A two-helix minibinder against bacterial adenylyl-sulfate kinase

The starting design is a 74-residue minibinder that lays two helices against a mostly helical face of its target, bacterial adenylyl-sulfate kinase. None of the binders described here has been made or assayed, and all structures and binding effects are predictions.

Target sequence: MTDRLGTVIYLAGPIGAGKTTVAQELVKQLAGPLTHIEGDKFWRFIATPAGKDRREHFTLLMRSMTAAALPFAKSGYTVLIDFSIPPHFLPTARKILKDIPLDYVVLKPDLDVCEARAANRAEGKIENYAPYHDFYALFDAHPRHVLSSDNVDARSMATRIKEELDMGAFRVPSDGLPSQE

Starting binder: MLSREEFEELKKKLLRQFSEYTGKVARESGDGSDEIEELVNMLADKFMQYVSAVRNGDYERAMEIAEFLQRKMQ

Structure prediction before any mutation:
Amino acid sequence: MTDRLGTVIYLAGPIGAGKTTVAQELVKQLAGPLTHIEGDKFWRFIATPAGKDRREHFTLLMRSMTAAALPFAKSGYTVLIDFSIPPHFLPTARKILKDIPLDYVVLKPDLDVCEARAANRAEGKIENYAPYHDFYALFDAHPRHVLSSDNVDARSMATRIKEELDMGAFRVPSDGLPSQE
Amino acid sequence: MLSREEFEELKKKLLRQFSEYTGKVARESGDGSDEIEELVNMLADKFMQYVSAVRNGDYERAMEIAEFLQRKMQ
């Protein structure tokens, strides 16, 4: 075991927030050792789904990618996970991660920007964003963890995230939930 | 009947209450996070139903959901 635990960083936000692009820039700027878990790729592990309940599968994938972070974090890695992790999953994440530090960063551009990006994805295009308006609203729960990325390019956003991570601005308390303030 | 602006303000209040309640339950339960997960998933689902009901103009349904959430999170 290393003499120090690594950390897990959730780079979260609504669908279409540009998380993967910012994550790729952040990987270039963070010190190693580092692994990047691109959360959307976990959908490919479901070969034959148990049913049509996408919500149950979504929760299963969040548990799975968080558990996958454990051996890396215990070996001293920073583990960057980019996925649309809503704030109410954080108690489950704390249970899985135990004493491993967790940072929770929310990218939240305006809804129109998310709609436009989701409609223009190379993979997994979303032509009708209306079913995701309610999901978008969940990301306002912890304003201190939210960054508006409107009019900020991915490299600049990654630099800001790195600076605020270094200051501990996104740390989820070990008792399980961010304060409202 | 509430105005669109009033439904938006109620949405913000409900989300704040949800976050506060989730924090309270997590602190009181210690490491009992399986029950917390089921509860917070149900509450998140209801909150999303509220947002959807308001967007669709189903204001009677939205008020029913808001009242349920407020009772449950006391």

From the binder's first helix, Leu15 rests against target Asp140 and Ala141, Phe18 against target His88, and Thr22 against target Pro91. From the second, Val40 and Ala44 also meet target His88, while Phe47, Met48 and Val51 cover the target helix between Asp134 and Leu138. Binder Glu37 forms a salt bridge with target Arg63 and a hydrogen bond with target Thr92, and binder Asp45 pairs with target Arg55. Each candidate carries replacements in the running best, initially this design.

(1) Ser19 to Gly with Asn41 to Phe is a predicted gain for binding. Binder position 19 only grazes target Ala141 and His142, before and after. In the second helix, Asn41 hardly reaches target Thr59 and His88, whereas Phe41 lies against both and against target Phe89. An aromatic ring plausibly fills this space better than a small amide, although the replacements are not separated. The binder also repositions, and its Glu37 gains a salt bridge with target Lys95. Both replacements enter the running best.

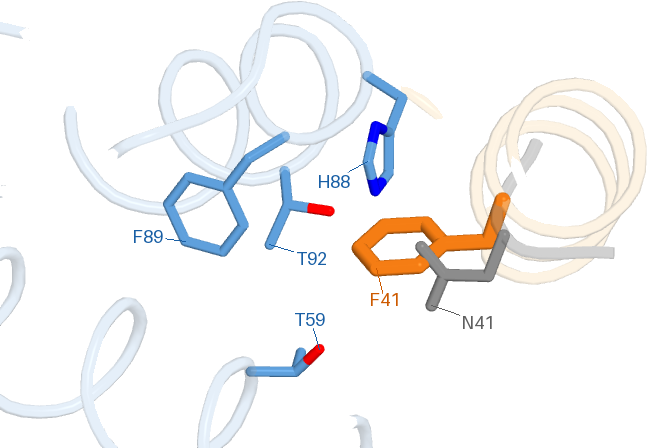
Asn41 to Phe beside target Thr59, His88, Phe89 and Thr92, with the old side chain gray, the new one orange and target residues blue. These views use one predicted model apiece and draw its polar contacts as dashes; the description keeps to bonds found in a majority of the models.

(2) With Arg16 to Leu installed, the binder is expected to prove equivalent. Arg16, in the first helix, has no persistent partner, and leucine there reaches target Pro143. The nonpolar pairing is chemically reasonable but apparently too peripheral to matter alone. The running best is unchanged.

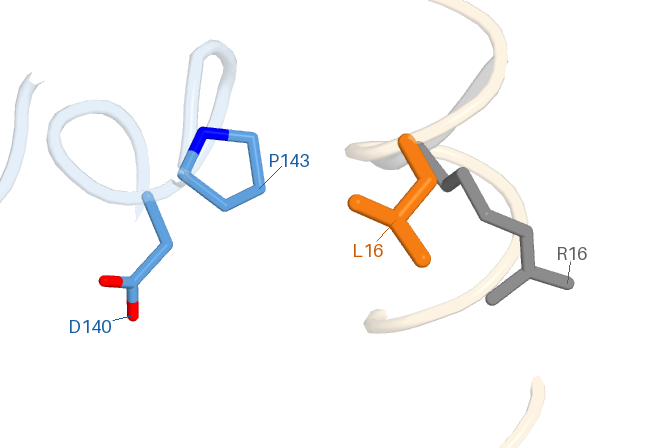
Arg16 to Leu near target Asp140 and Pro143.

(3) Modelling of Arg16 to Leu, Tyr21 to Phe, Thr22 to Val and Gly32 to Tyr together places the candidate above the running best. In the binder's loop, Gly32 only brushes target Lys95; Tyr32 covers target Pro91 and Thr92 and hydrogen-bonds to Lys95 through its backbone. Binder position 22 goes from a marginal touch on target His142 to contact with target Pro91 and Leu177. Binder Leu16 meets target Gln180, and position 21 has no steady partner in either form. As the binder resettles, its Ala26 also reaches target Pro91 and its Arg27 pairs with target Asp175. Nonpolar enclosure of the proline may explain the gain, but no single replacement can be credited. All four are carried forward.

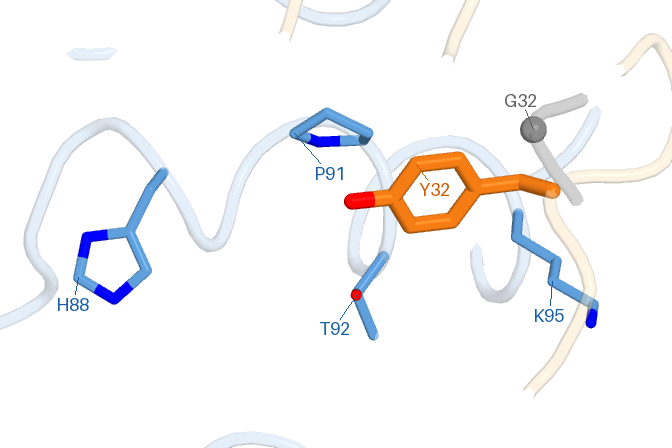
Gly32 to Tyr with target His88, Pro91, Thr92 and Lys95.

(4) Gln17 to Met is annotated as affinity-neutral in the prediction. Neither side chain at this first-helix position holds a contact with the target, so the added hydrophobicity presumably has nothing to act on. Gln17 stays.

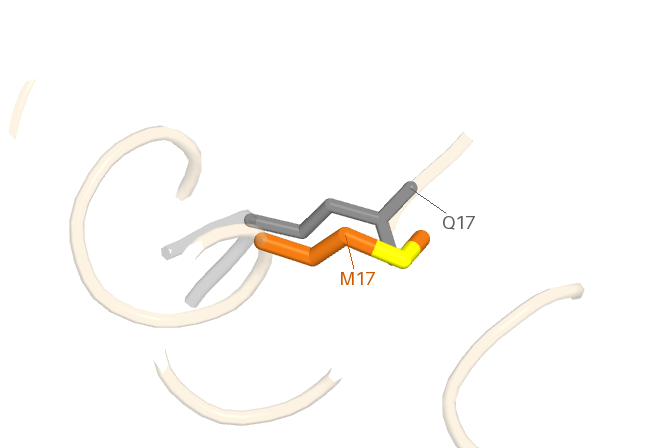
Gln17 to Met, with no target residue near enough to draw.

(5) If Lys13 to Arg is made, binding is predicted to be comparable. The replacement keeps the positive charge, and neither residue engages the target from this part of the first helix. Lys13 is retained.

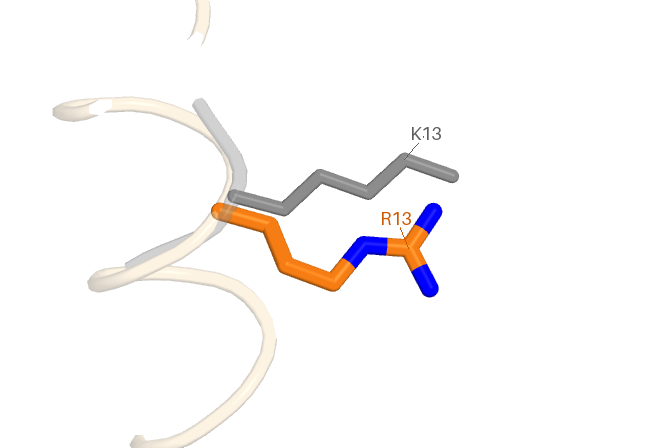
Lys13 to Arg, with no target residue within drawing range.

(6) Leu15 to Ile is a computed gain for binding. Leucine contacts target Asp140 and Ala141; isoleucine keeps both and adds target Leu138. Branching closer to the backbone seems to suit this patch, with no change in size or polarity. Along the same binder helix, Leu16 moves against target Pro143, Val22 reaches target His88, and Glu20 hydrogen-bonds to the backbone of target Gln180, though binder Arg27 loses its salt bridge. This candidate becomes the running best.

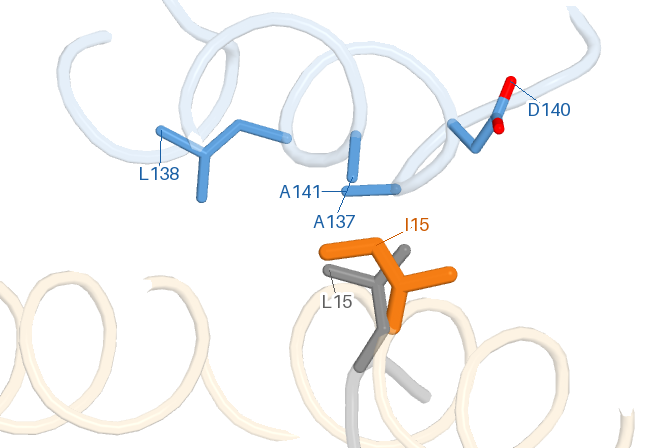
Leu15 to Ile beside target Ala137, Leu138, Asp140 and Ala141.

(7) With Glu37 to Trp installed, the binder is predicted to be far inferior. The second-helix glutamate supplies the salt bridge to target Arg63 and the hydrogen bond to target Thr92. Tryptophan lies against target Thr59, Phe89 and Thr92 but supplies neither bond, and binder Tyr32 loses its contact with that threonine. Extra nonpolar surface appears a poor exchange for an acid facing an arginine. Glu37 is kept.

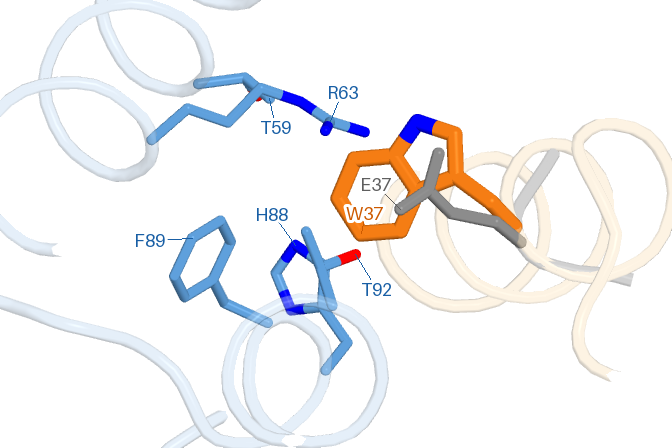
Glu37 to Trp among target Thr59, Arg63, His88, Phe89 and Thr92.

(8) Modelling of Asp45 to Ser with Ser52 to Tyr places the candidate far below the running best. Beforehand, in the binder's second helix, Asp45 lies at the fringe of target Arg55 and Ser52 hydrogen-bonds to target Asp134. The candidate cannot be positioned reliably, so its contacts are unknown. Crowding by tyrosine or loss of the negative charge could each contribute. Neither replacement is adopted.

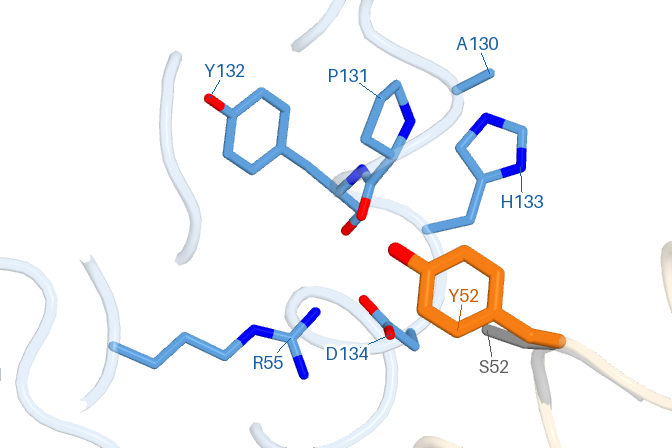
Ser52 to Tyr, laid onto the earlier design's pose, near target Arg55 and Ala130 through Asp134.

(9) The predicted annotation for Ile15 to Lys is strongly affinity-reducing. Lysine forms a salt bridge with target Asp140 but gives up the isoleucine's fit against target Leu138 and Ala141. The binder shifts, and the contacts its Leu16, Glu20 and Val22 gained in candidate 6 disappear. Despite the nearby acid, this site seems to need nonpolar shape more than complementary charge. Ile15 remains.

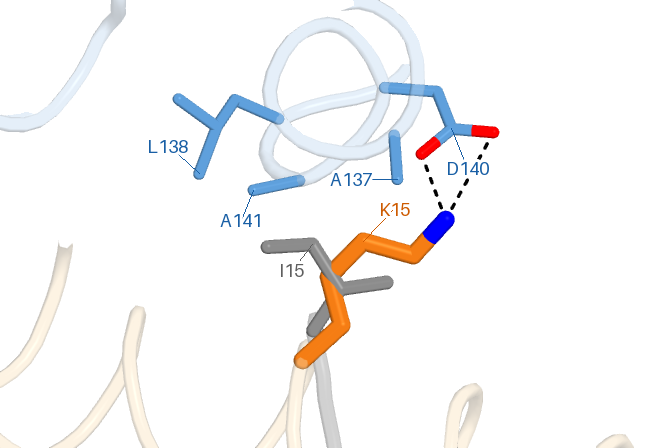
Ile15 to Lys beside target Ala137, Leu138, Asp140 and Ala141.

(10) If Val22 to Phe and Gly23 to Trp are made, binding is expected to be comparable. Binder Phe22 keeps the valine's contacts with target His88 and Pro91, exchanging target Leu177 for Pro87 and His142. Where binder Gly23 just skims Leu177, tryptophan spreads over target Leu90, Pro91, Arg94, Val172, Gly176 and Leu177 and hydrogen-bonds to His142. The contacts do not explain why this larger interface brings no predicted benefit. The running best stands.

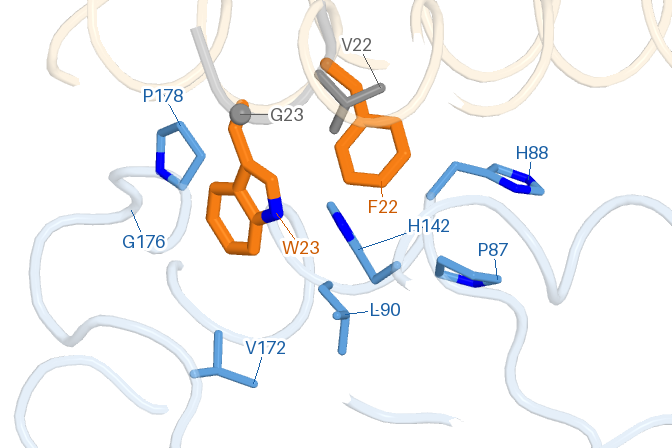
Gly23 to Trp and Val22 to Phe with target Pro87, His88, Leu90, His142, Val172, Gly176 and Pro178.

(11) Asp34 to Arg is binding-neutral in the model. The aspartate, near the start of the second helix, is only loosely associated with target Lys95, and arginine finds no lasting partner. The position is probably too far out for charge reversal to count. Asp34 stays.

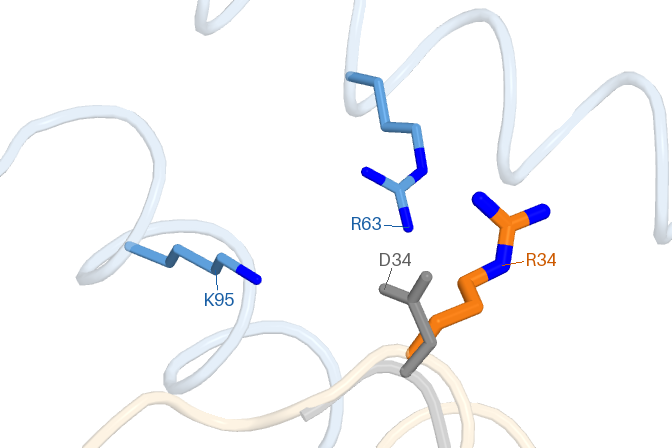
Asp34 to Arg near target Arg63 and Lys95.

(12) With Leu16 to His, Glu20 to Ser, Gly23 to Trp and Met48 to Asn installed, the binder is expected to prove far inferior. Binder His16 retains only slight contact with target Pro143, and both it and Ser20 lose their predecessors' hydrogen bonds to target Gln180. Binder Met48 spans target Arg55, Asp134, Phe135 and Leu138, whereas the shorter, polar asparagine reaches only Asp134 and Leu138. Binder Trp23 occupies much the same patch as in candidate 10, where it is tolerated, which suggests the cost lies among the other replacements. None is carried forward.

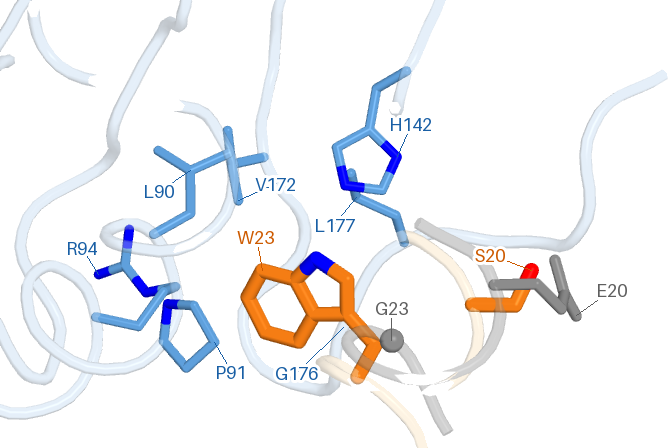
Gly23 to Trp and Glu20 to Ser with target Leu90, Pro91, Arg94, His142, Val172, Gly176 and Leu177.

(13) Modelling of Ile15 to Val, Glu20 to Asp, Asp31 to Glu and Glu37 to Lys together places the candidate far below the running best. No dependable binding arrangement emerges. Binder Lys37 would put a positive charge where glutamate pairs with target Arg63, and Val15 would offer less surface to target Leu138. The other replacements keep acids near target Gln180 and Lys95. The charge reversal is a likely cause, consistent with candidate 7, but is not isolated. The set is discarded.

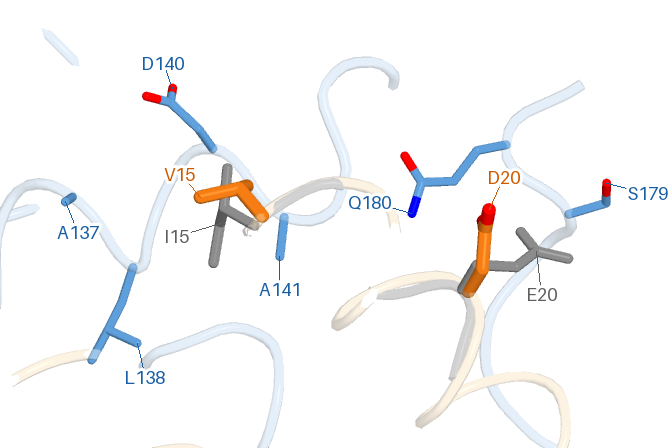
Ile15 to Val and Glu20 to Asp, laid onto the earlier design's pose, with target Ala137, Leu138, Asp140, Ala141, Ser179 and Gln180.

(14) Glu20 to Asp is annotated as affinity-neutral by prediction. The shorter acid preserves the hydrogen bond to the backbone of target Gln180 and also lies against that residue. Either length seems to serve, making this replacement an unlikely cause of the loss in candidate 13. Glu20 is retained.

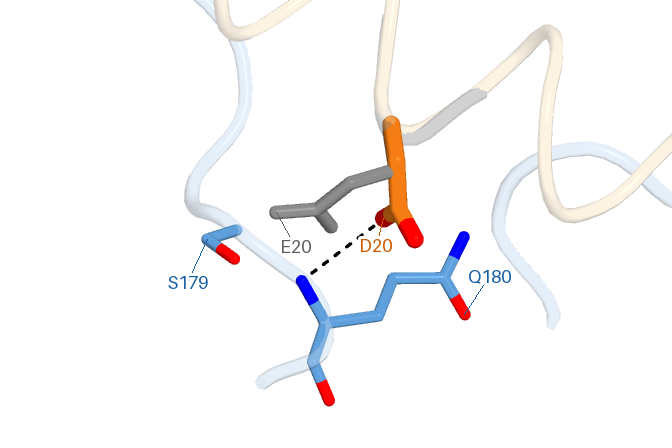
Glu20 to Asp beside target Ser179 and Gln180.

(15) If Ile15 to Ser, Phe18 to Arg, Arg27 to Tyr and Phe47 to Tyr are made, binding is predicted to be much poorer. The model finds no convincing placement for this binder. All four original residues contact the target: Ile15 and Phe47 share target Leu138, Phe18 meets target His88, and Arg27 lies along target Asp175 and hydrogen-bonds to the backbone of target Leu177. Making three hydrophobic contact residues more polar plausibly undermines the interface, though individual effects are unresolved. The running best is unchanged.

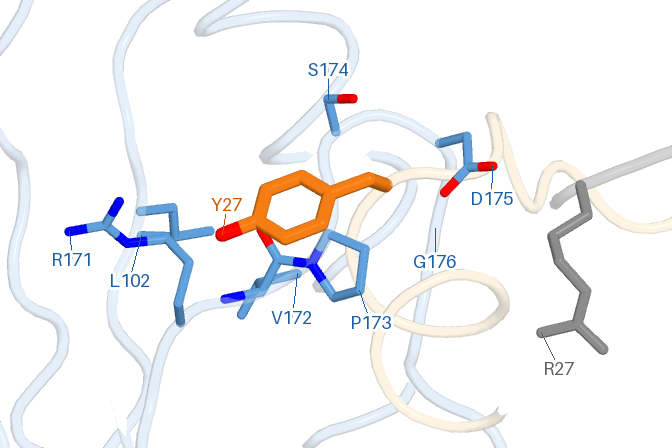
Arg27 to Tyr, laid onto the earlier design's pose, near target Leu102 and Arg171 through Gly176.

(16) Ile15 to Phe with Arg27 to Lys is a large predicted loss for binding. Binder Phe15 still meets target Leu138, Asp140 and Ala141, but the contacts gained by binder Leu16, Glu20 and Val22 in candidate 6 vanish. Binder Lys27 scarcely reaches target Asp175 and lacks the arginine's hydrogen bond to target Leu177. The bulkier ring may displace the first helix, or the lysine may secure it less well. Neither replacement is kept.

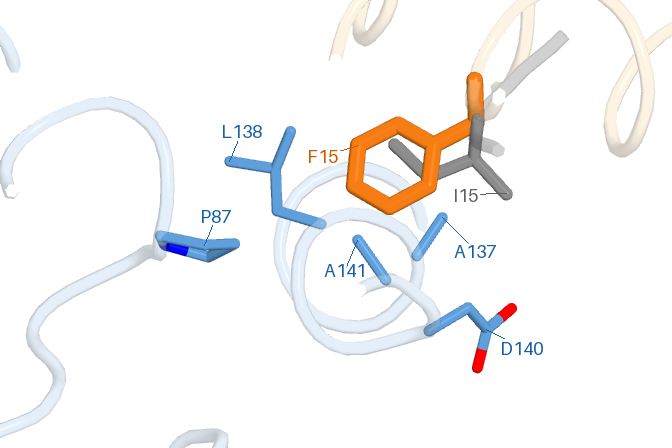
Ile15 to Phe with target Pro87, Ala137, Leu138, Asp140 and Ala141.

The best design overall is candidate 6, which has a confidently modelled interface and is predicted to bind far better than the start. It carries Leu15 to Ile, Arg16 to Leu, Ser19 to Gly, Tyr21 to Phe, Thr22 to Val, Gly32 to Tyr and Asn41 to Phe.

Final binder: MLSREEFEELKKKLILQFGEFVGKVARESGDYSDEIEELVFMLADKFMQYVSAVRNGDYERAMEIAEFLQRKMQ

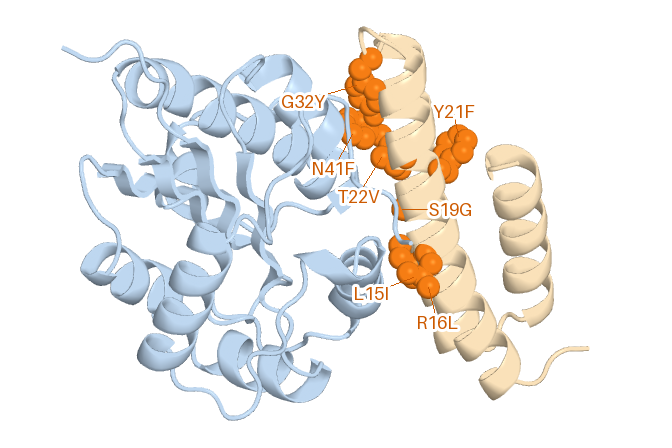
The final complex, with the target pale blue, the binder pale orange and side chains that differ from the start as orange spheres.

For this target, the predictions favor nonpolar cover of two neighboring patches. Around target His88 and Pro91, the binder uses aromatics at positions 18, 32 and 41 and small aliphatic residues at 22, 26, 40 and 44. Around target Leu138, it uses Phe47, Met48 and a mid-sized branched residue at 15, with isoleucine the best tried. Among polar contacts, the clearest preference is for binder Glu37 facing target Arg63. An acid at binder position 20 and the hydrogen bonds of binder Arg27 and Ser52 also look worth keeping, although their removal is seen only in combinations. The predictions argue against lysine at 15, giving up the acid at 37, and making several hydrophobic contact residues polar at once. They show no benefit from large aromatics at 22 and 23 together, or from the replacements tried at peripheral positions 13, 17 and 34.